# Fitting a minibinder to an HPt domain

How does a small protein grip a helical surface where glycine, serine and alanine lie among aromatic rings and charged side chains? It has to cover the nonpolar patches without stranding polar groups away from water. Here that surface belongs to an HPt domain-containing protein from an Armatimonadota bacterium, and the binder has 77 residues.

Target sequence: MTEQINRDQNWLNEARSRYIESGSKKISDLEQAIEEVKSDPENKNQKRRLGRLLHNLIGSGASYGFPEISEIARYMAECIKSKSKNEPRLDEETIKNLQRSLNRLRDLFKKLQAQ

Starting binder: GEDPVMALLALYDDDTLSRRAHAERLKAIIRALERALRSADPEDRPEYAELIRNLRAYYIEYRFDWDELDEEEADHQ

Modelled complex:
């Protein structure tokens, strides 16, 4: 038997810590993506990028044991999906819901970082 | 050797991948974690199993929820 034990647990815990530390950058990227959808509403690529960011959060929150992160991100992804699959534009109410959810994510990451 | 947990962090930090490329990398990471689980000491296995279970659930949801937004035709041509 070799020294397998500490390496696997140490780097998994390190990955969780790095994930939480990256929260400010993830929030900034989401904020910018939402702004780009607002300012360029006919561009399907902006909405696709926002979707990719949200699905990365859905996966990572679930993977590292932060289900509330995934829950909020999933709600945001549903907001952009339910409007219209043929229409890239998101209405004003949807943008406000996305911004409120982003603030919830920001607060959640801050609390996890302070822990 | 490639560290599957570090590869997972890199995957989740990359917002430039096509849906197909993201799914392929995720599947490869899951396979690598399954190999790591088989060779892990017993005290480490529950954590690997939980991570794999969560990733498999995400993979299934990801494949079914994004068909219409991530067109396999790479947006056109």
């Amino acid at each position: 038997m070799t020294e397998q034990i500490n390496r696997d647990q140490n780097w998994l815990n390190e990955a969780r810590s790095r994930y939480i530390e990256s929260g400010s950058k993830k929030i900034s990227d989401l904020e910018q993506a939402i702004e780009e959808v607002k300012s360029d509403p006919e561009n399907k690529n902006q909405k696709r990028r926002l979707g990719r960011l949200l699905h990365n959060l859905i996966g990572s929150g679930a993977s590292y044991g932060f289900p509330e992160i995934s829950e909020i991100a999933r709600y945001m992804a549903e907001c952009i999906k339910s409007k219209s699959k043929n229409e890239p534009r998101l209405d004003e109410e949807t943008i406000k819901n996305l911004q409120r959810s982003l603030n919830r994510l920001r607060d959640l990451f801050k609390k996890l970082q302070a822990q | 050797g490639e560290d599957p947990v570090m590869a997972l962090l890199a995957l989740y930090d990359d917002d430039t991948l096509s849906r197909r490329a993201h799914a392929e990398r995720l599947k490869a990471i899951i396979r690598a974690l399954e190999r790591a689980l088989r060779s892990a000491d017993p005290e480490d296995r529950p954590e690997y199993a939980e991570l794999i279970r969560n990733l498999r659930a995400y993979y299934i949801e990801y494949r079914f929820d994004w068909d219409e937004l991530d067109e396999e035709e790479a947006d056109h041509q």

All structures and outcomes here are computed, and none has been checked by experiment. Each candidate is compared with the template, the best design so far, and replaces it only if predicted to bind better. Mutations are always in the binder.

## Tyr12→Thr

Problem: Would you expect Tyr12→Thr to loosen the binder's hold on the target?

Solution: Yes, the predicted hold loosens. Tyr12, in the binder's first helix, lies against target Asn56, Gly59, Ser60, Ser63 and Tyr64, hydrogen bonding to Ser63 and the Gly59 backbone. Threonine retains only Ser60 and adds a hydrogen bond to target Lys26. The binder shifts, suggesting that the large ring helps seat it.

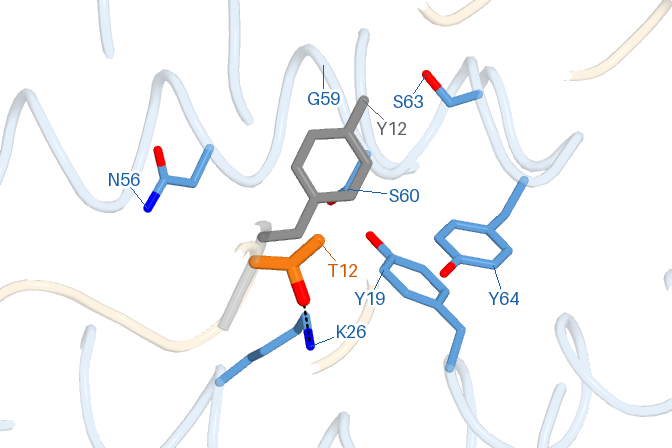
Tyr12→Thr is shown with the old side chain gray, the new one orange, and target residues including Lys26, Ser60 and Tyr64 blue. Here and below, any dashes link polar atoms that lie close in one sampled model; the text goes by what most predictions agree on, which may be fewer bonds.

## Asn54→Arg

Problem: Would you keep the Asn54→Arg candidate or drop it?

Solution: Keep it; predicted binding improves, and it becomes the template. This third-helix position preserves its hydrogen bond to the backbone of target Ala62, while its packing moves to Ser63. Yet arginine approaches the target's like-charged Arg16, which loses its salt bridge to binder Glu47. The contacts do not readily explain the gain.

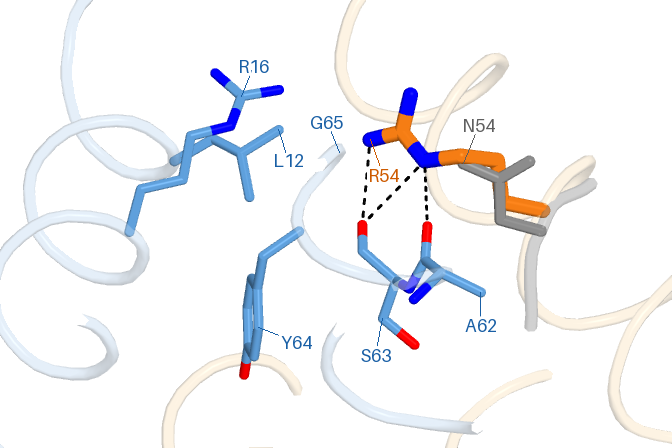
Asn54→Arg appears with target Arg16, Ala62 and Ser63.

## Asp44→Asn

Problem: What does Asp44→Asn do to binding?

Solution: Nothing notable; predicted binding holds steady. The neutral amide removes a third-helix negative charge near target Asp8 and touches Gln9 instead. That repulsion apparently costs little.

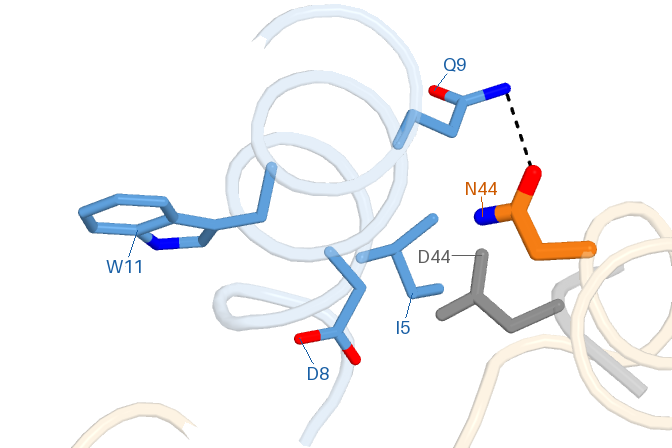
Asp44→Asn appears with target Asp8 and Gln9.

## Leu8→Val

Problem: Would you expect Leu8→Val to loosen the hold?

Solution: Yes, it loosens in the model. Both first-helix side chains touch target Tyr64, but with valine, binder Tyr12 loses its own contact with that ring. Valine is shorter and less suited to helices, so it may support this cluster less well.

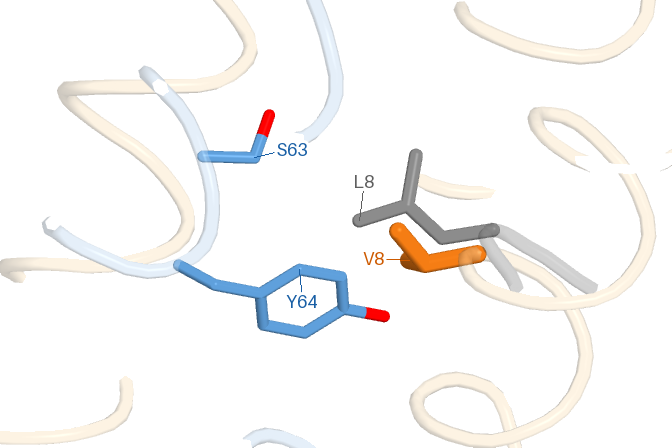
Leu8→Val is drawn beside target Ser63 and Tyr64.

## Tyr58→Phe

Problem: Would you keep Tyr58→Phe or drop it?

Solution: Keep it; predicted binding improves greatly, and the template takes it on. In the third helix, tyrosine rests on target Ile58 and Gly59 and hydrogen bonds to the His55 backbone. Phenylalanine gives up that bond and lies against all three, while binder Tyr62 gains contact with target Ile58 and a hydrogen bond to Arg74. Burying the hydroxyl plausibly costs more than its bond repays.

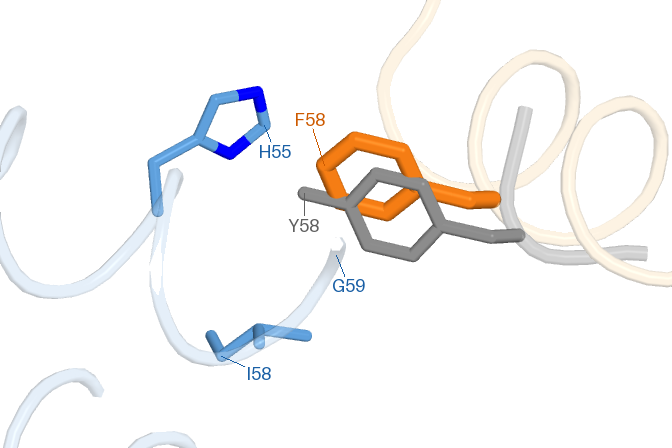
Tyr58→Phe is shown with target His55, Ile58 and Gly59.

## Leu9→Glu/Tyr12→Phe

Problem: What does Leu9→Glu/Tyr12→Phe do to binding?

Solution: It strengthens predicted binding, and both first-helix mutations enter the template. Position 9 trades packing against target Ala15, Arg18 and Tyr64 for a salt bridge with Arg18. Phe12 stays on target Asn56, Gly59 and Ser60, but loses the hydroxyl's hydrogen bonds and the contacts with Ser63 and Tyr64. The charge pair or the less polar ring could help, but neither is tested alone.

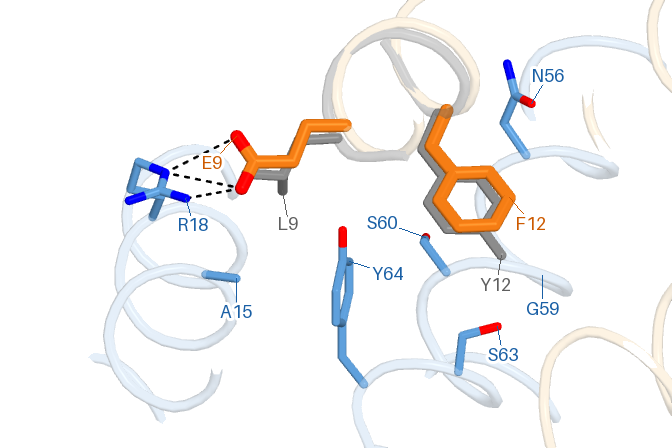
Leu9→Glu/Tyr12→Phe appears with target Arg18, Asn56, Gly59 and Ser60.

## Asp14→His

Problem: Would you expect Asp14→His to loosen the binder's grip?

Solution: Yes, the modelled grip weakens. Either loop residue hydrogen bonds through its backbone to target Asn56. Elsewhere, binder Glu47 loses touch with target Trp11, but the local contacts leave the decline unexplained.

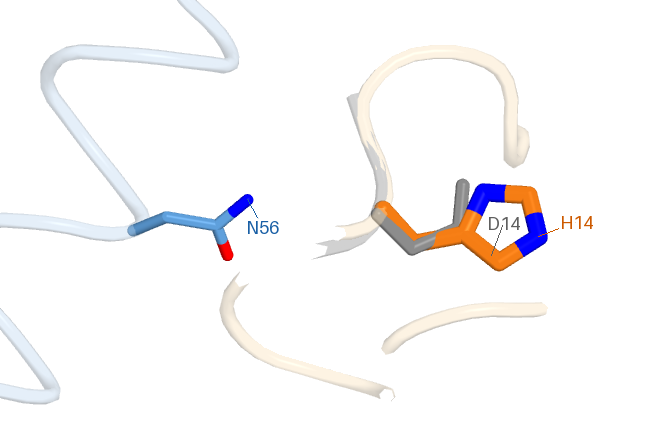
Asp14→His is drawn beside target Asn56.

## Phe58→Asn

Problem: Would you keep the Phe58→Asn candidate or drop it?

Solution: Drop it; predicted binding suffers badly. Where the ring covers target His55, Ile58 and Gly59, asparagine only grazes Ile58, Gly59 and Ser63. Binder Arg19 and Tyr62 also lose their packing against target His55, and binder His22 its hydrogen bond to target Asn56. A large nonpolar group here seems to organize the surrounding interface.

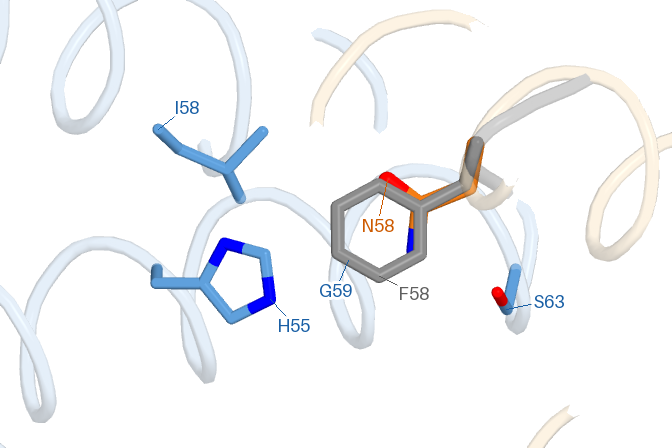
Phe58→Asn is shown with target His55, Ile58, Gly59 and Ser63.

## Arg54→Ala

Problem: What does Arg54→Ala do to binding?

Solution: Very little, by prediction, so Arg54 stays. Alanine still touches target Ser63 and removes the charge near Arg16. The earlier gain may therefore owe more to replacing asparagine than to adding arginine, since both arginine and alanine suit a helix better.

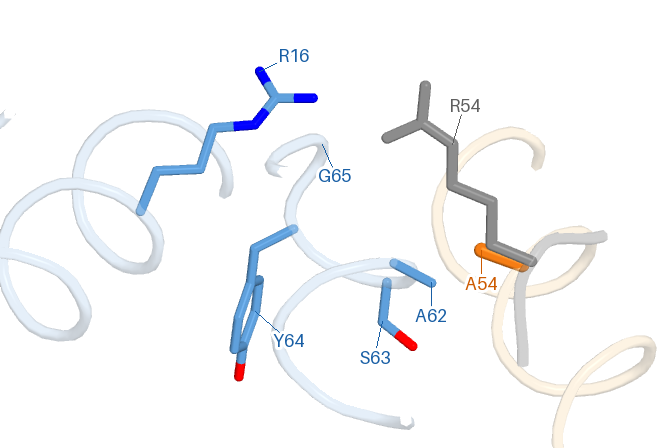
Arg54→Ala appears with target Arg16 and Ser63.

## Glu47→Ser

Problem: Would you expect Glu47→Ser to loosen the hold?

Solution: No, the predicted hold is unchanged. Both third-helix residues meet target Trp11 and Leu12, and binder Phe12 gains contact with target Tyr64. Glutamate has no salt bridge in this template, which may make its charge dispensable.

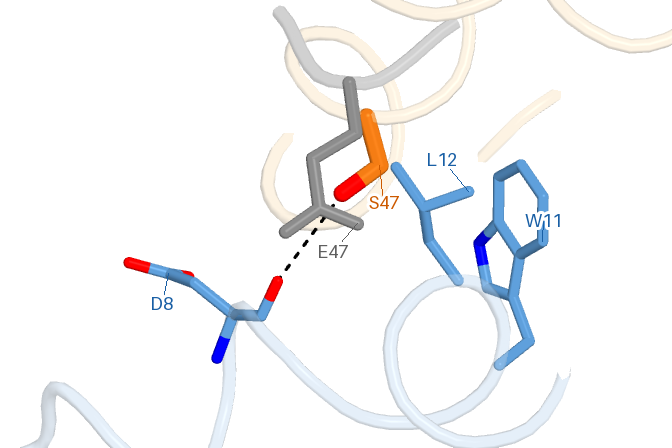
Glu47→Ser is drawn with target Asp8, Trp11 and Leu12.

## Leu55→Val/Tyr62→Thr

Problem: Would you keep Leu55→Val/Tyr62→Thr or drop it?

Solution: Either way; predicted binding hardly shifts, and the template stands. In the third helix, Val55 scarcely reaches target Ser63, which leucine contacts. Thr62 retains target His55 but loses Ile58 and the hydrogen bond to Arg74. New packing by binder Phe12 and Leu51 may compensate.

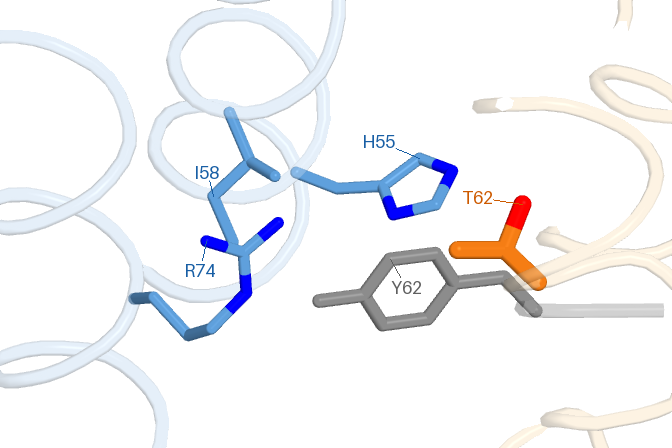
Tyr62→Thr is shown with target His55, Ile58 and Arg74.

## Glu2→Gln

Problem: What does Glu2→Gln do to binding?

Solution: Nothing notable in the prediction. Neither residue makes a lasting target contact from this loop at the start of the binder, so the charge probably matters little.

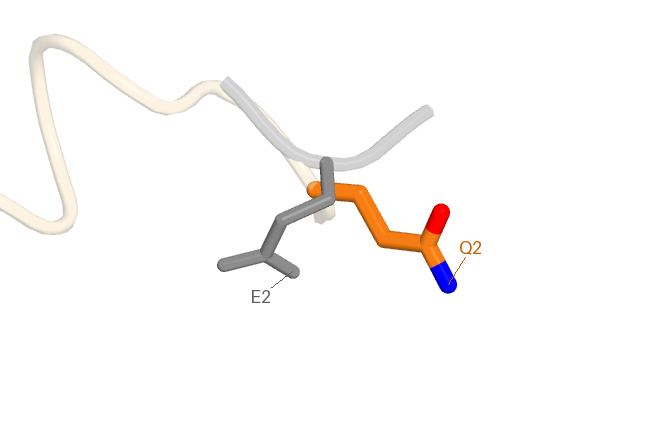
Glu2→Gln is shown with no target residue close enough to draw.

## Asp15→Pro

Problem: Would you expect Asp15→Pro to loosen the hold?

Solution: No, the computed hold is about the same. Proline keeps this loop against target Leu53 but gives up the salt bridge with Arg49. A new hydrogen bond from the backbone of binder Thr16 to target Arg52 may offset the loss.

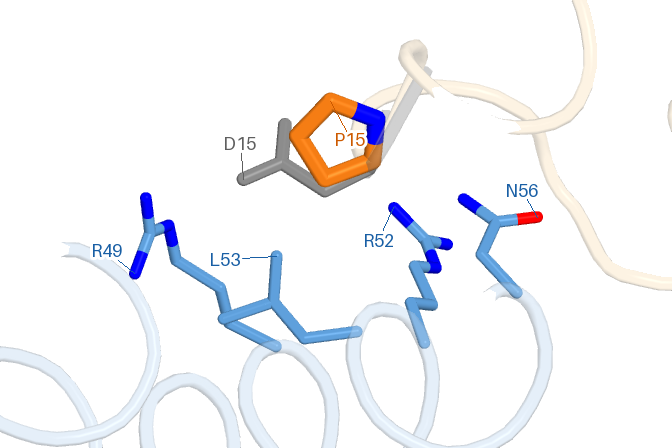
Asp15→Pro appears with target Arg49, Arg52 and Leu53.

## Asp75→Glu

Problem: Would you keep Asp75→Glu or drop it?

Solution: Either would do; predicted binding is similar, so Asp75 remains. The mutation lengthens an acidic side chain in the fourth helix, and neither version engages the target consistently.

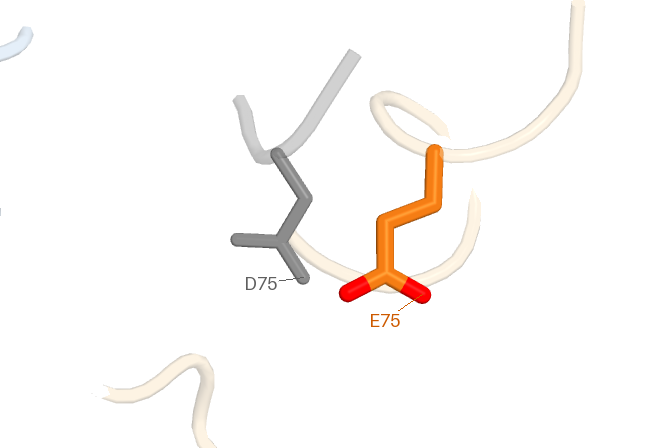
Asp75→Glu is shown with the old binder laid onto the new pose and no target residue nearby.

## Val5→Leu/Glu47→Ser

Problem: What does Val5→Leu/Glu47→Ser do to binding?

Solution: Modelled binding holds steady. Leu5, in the first helix, keeps target Trp11 and also reaches Ala15. Ser47 keeps target Trp11 and Leu12 and adds a hydrogen bond to Asn10. Extra contacts need not bring a predicted gain.

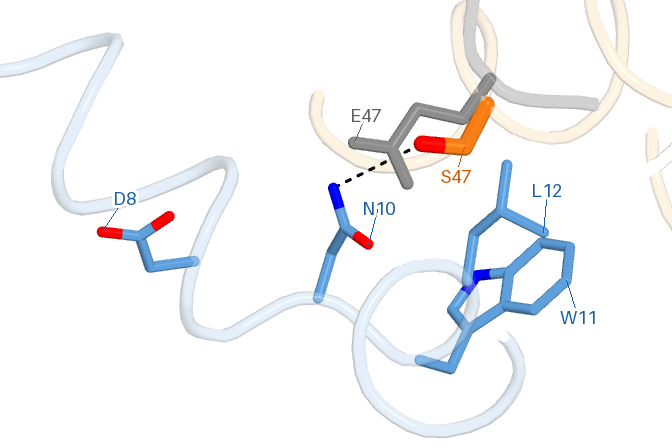
Glu47→Ser is drawn with target Asn10, Trp11 and Leu12.

## Ala74→Leu

Problem: Would you expect Ala74→Leu to loosen the grip?

Solution: No, the predicted grip is unchanged. This fourth-helix position has no persistent target contact before or after, so the larger side chain presumably finds no target surface to cover.

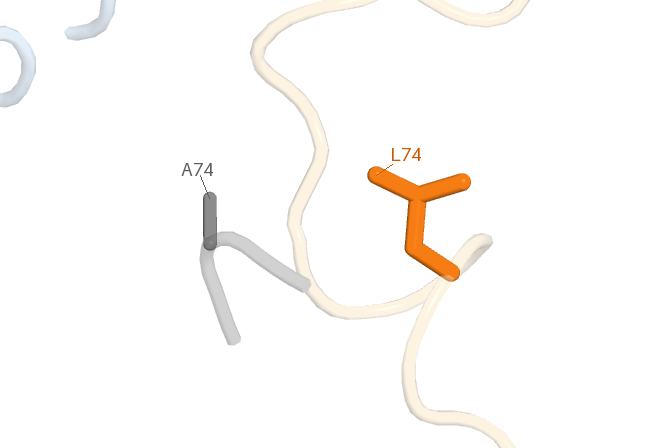
Ala74→Leu is shown with the old binder overlaid on the new pose and no target residue in range.

## Asp44→Gln

Problem: Would you keep Asp44→Gln or drop it?

Solution: Either way; computed binding stays level, and Asp44 remains. Aspartate sits against the like-charged target Asp8, whereas glutamine merely brushes Arg7, Asp8, Gln9 and Trp11. As with asparagine, relieving the repulsion achieves little, perhaps because water already screens it.

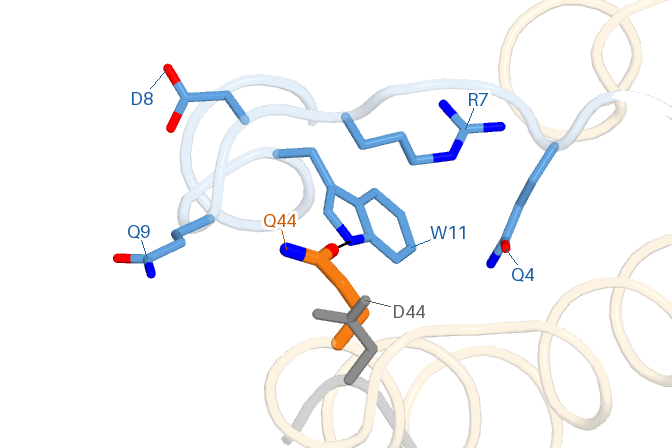
Asp44→Gln appears with target Arg7, Asp8, Gln9 and Trp11.

## Leu51→Asn

Problem: What does Leu51→Asn do to binding?

Solution: Nothing notable is predicted. This third-helix leucine touches target Trp11 and Ser63, while asparagine meets Leu12 and hydrogen bonds to the Ser63 backbone. Binder Glu47 leaves target Trp11 and regains its salt bridge with Arg16. The polar gains may balance the lost packing.

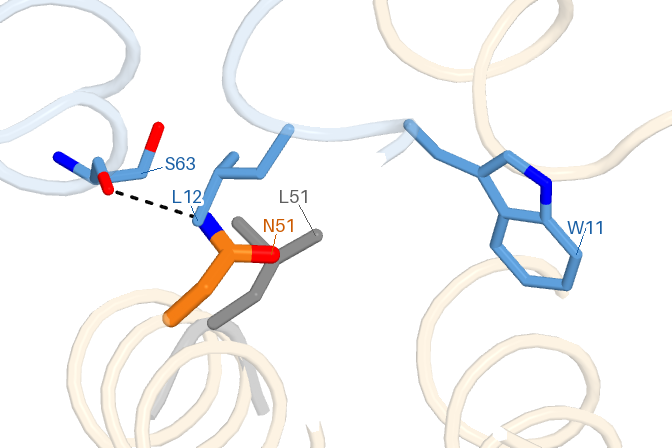
Leu51→Asn is drawn with target Trp11, Leu12 and Ser63.

## Tyr62→Phe

Problem: Would you expect Tyr62→Phe to loosen the hold?

Solution: No, the modelled hold is much the same. The ring still rests on target His55 and Ile58, and the lost hydrogen bond to Arg74 appears expendable, consistent with the threonine candidate.

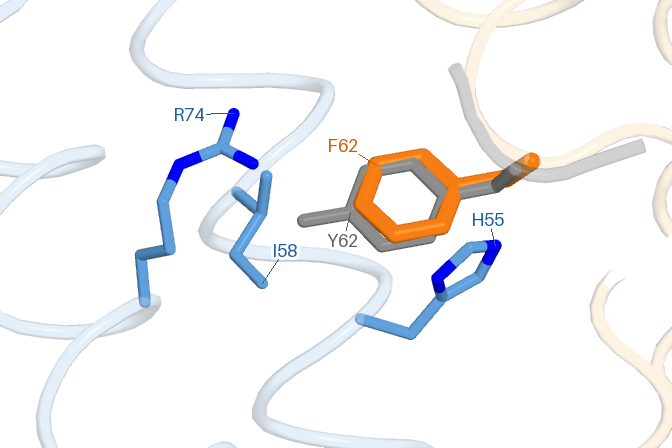
Tyr62→Phe appears with target His55, Ile58 and Arg74.

## What this target wants

The best design carries Leu9→Glu/Tyr12→Phe/Asn54→Arg/Tyr58→Phe. It is predicted to bind far better than the starting binder, with a confidently modelled interface.

Final binder: GEDPVMALEALFDDDTLSRRAHAERLKAIIRALERALRSADPEDRPEYAELIRRLRAFYIEYRFDWDELDEEEADHQ

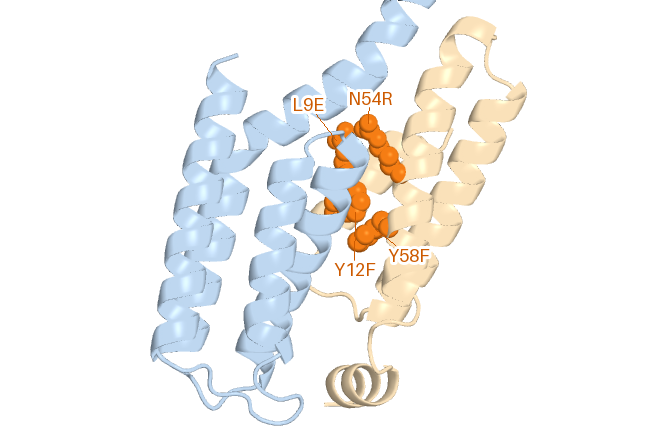
The final complex shows the target in pale blue and the binder in pale orange, with side chains that differ from the start as orange spheres.

Above all, the predictions favor a nonpolar aromatic ring at binder position 58, against target His55, Ile58 and Gly59. Phenylalanine does far better there than tyrosine or asparagine. They also favor a ring at binder position 12, over target Asn56, Gly59 and Ser60, and leucine at position 8 beside target Tyr64. Binder Phe12 and Glu9, which pairs with target Arg18, are supported only as a combination. At binder position 54, helix-friendly arginine or alanine serves.

The predictions argue against replacing either ring with a small polar residue, shortening binder Leu8 to valine, or exchanging binder Asp14 for histidine. They are largely indifferent to the mutations tried at binder positions 5, 15, 44, 47, 51, 55 and 62, and to those near the chain ends that make no steady contact. On this surface, they appear to reward well-seated rings more than additional hydrogen bonds.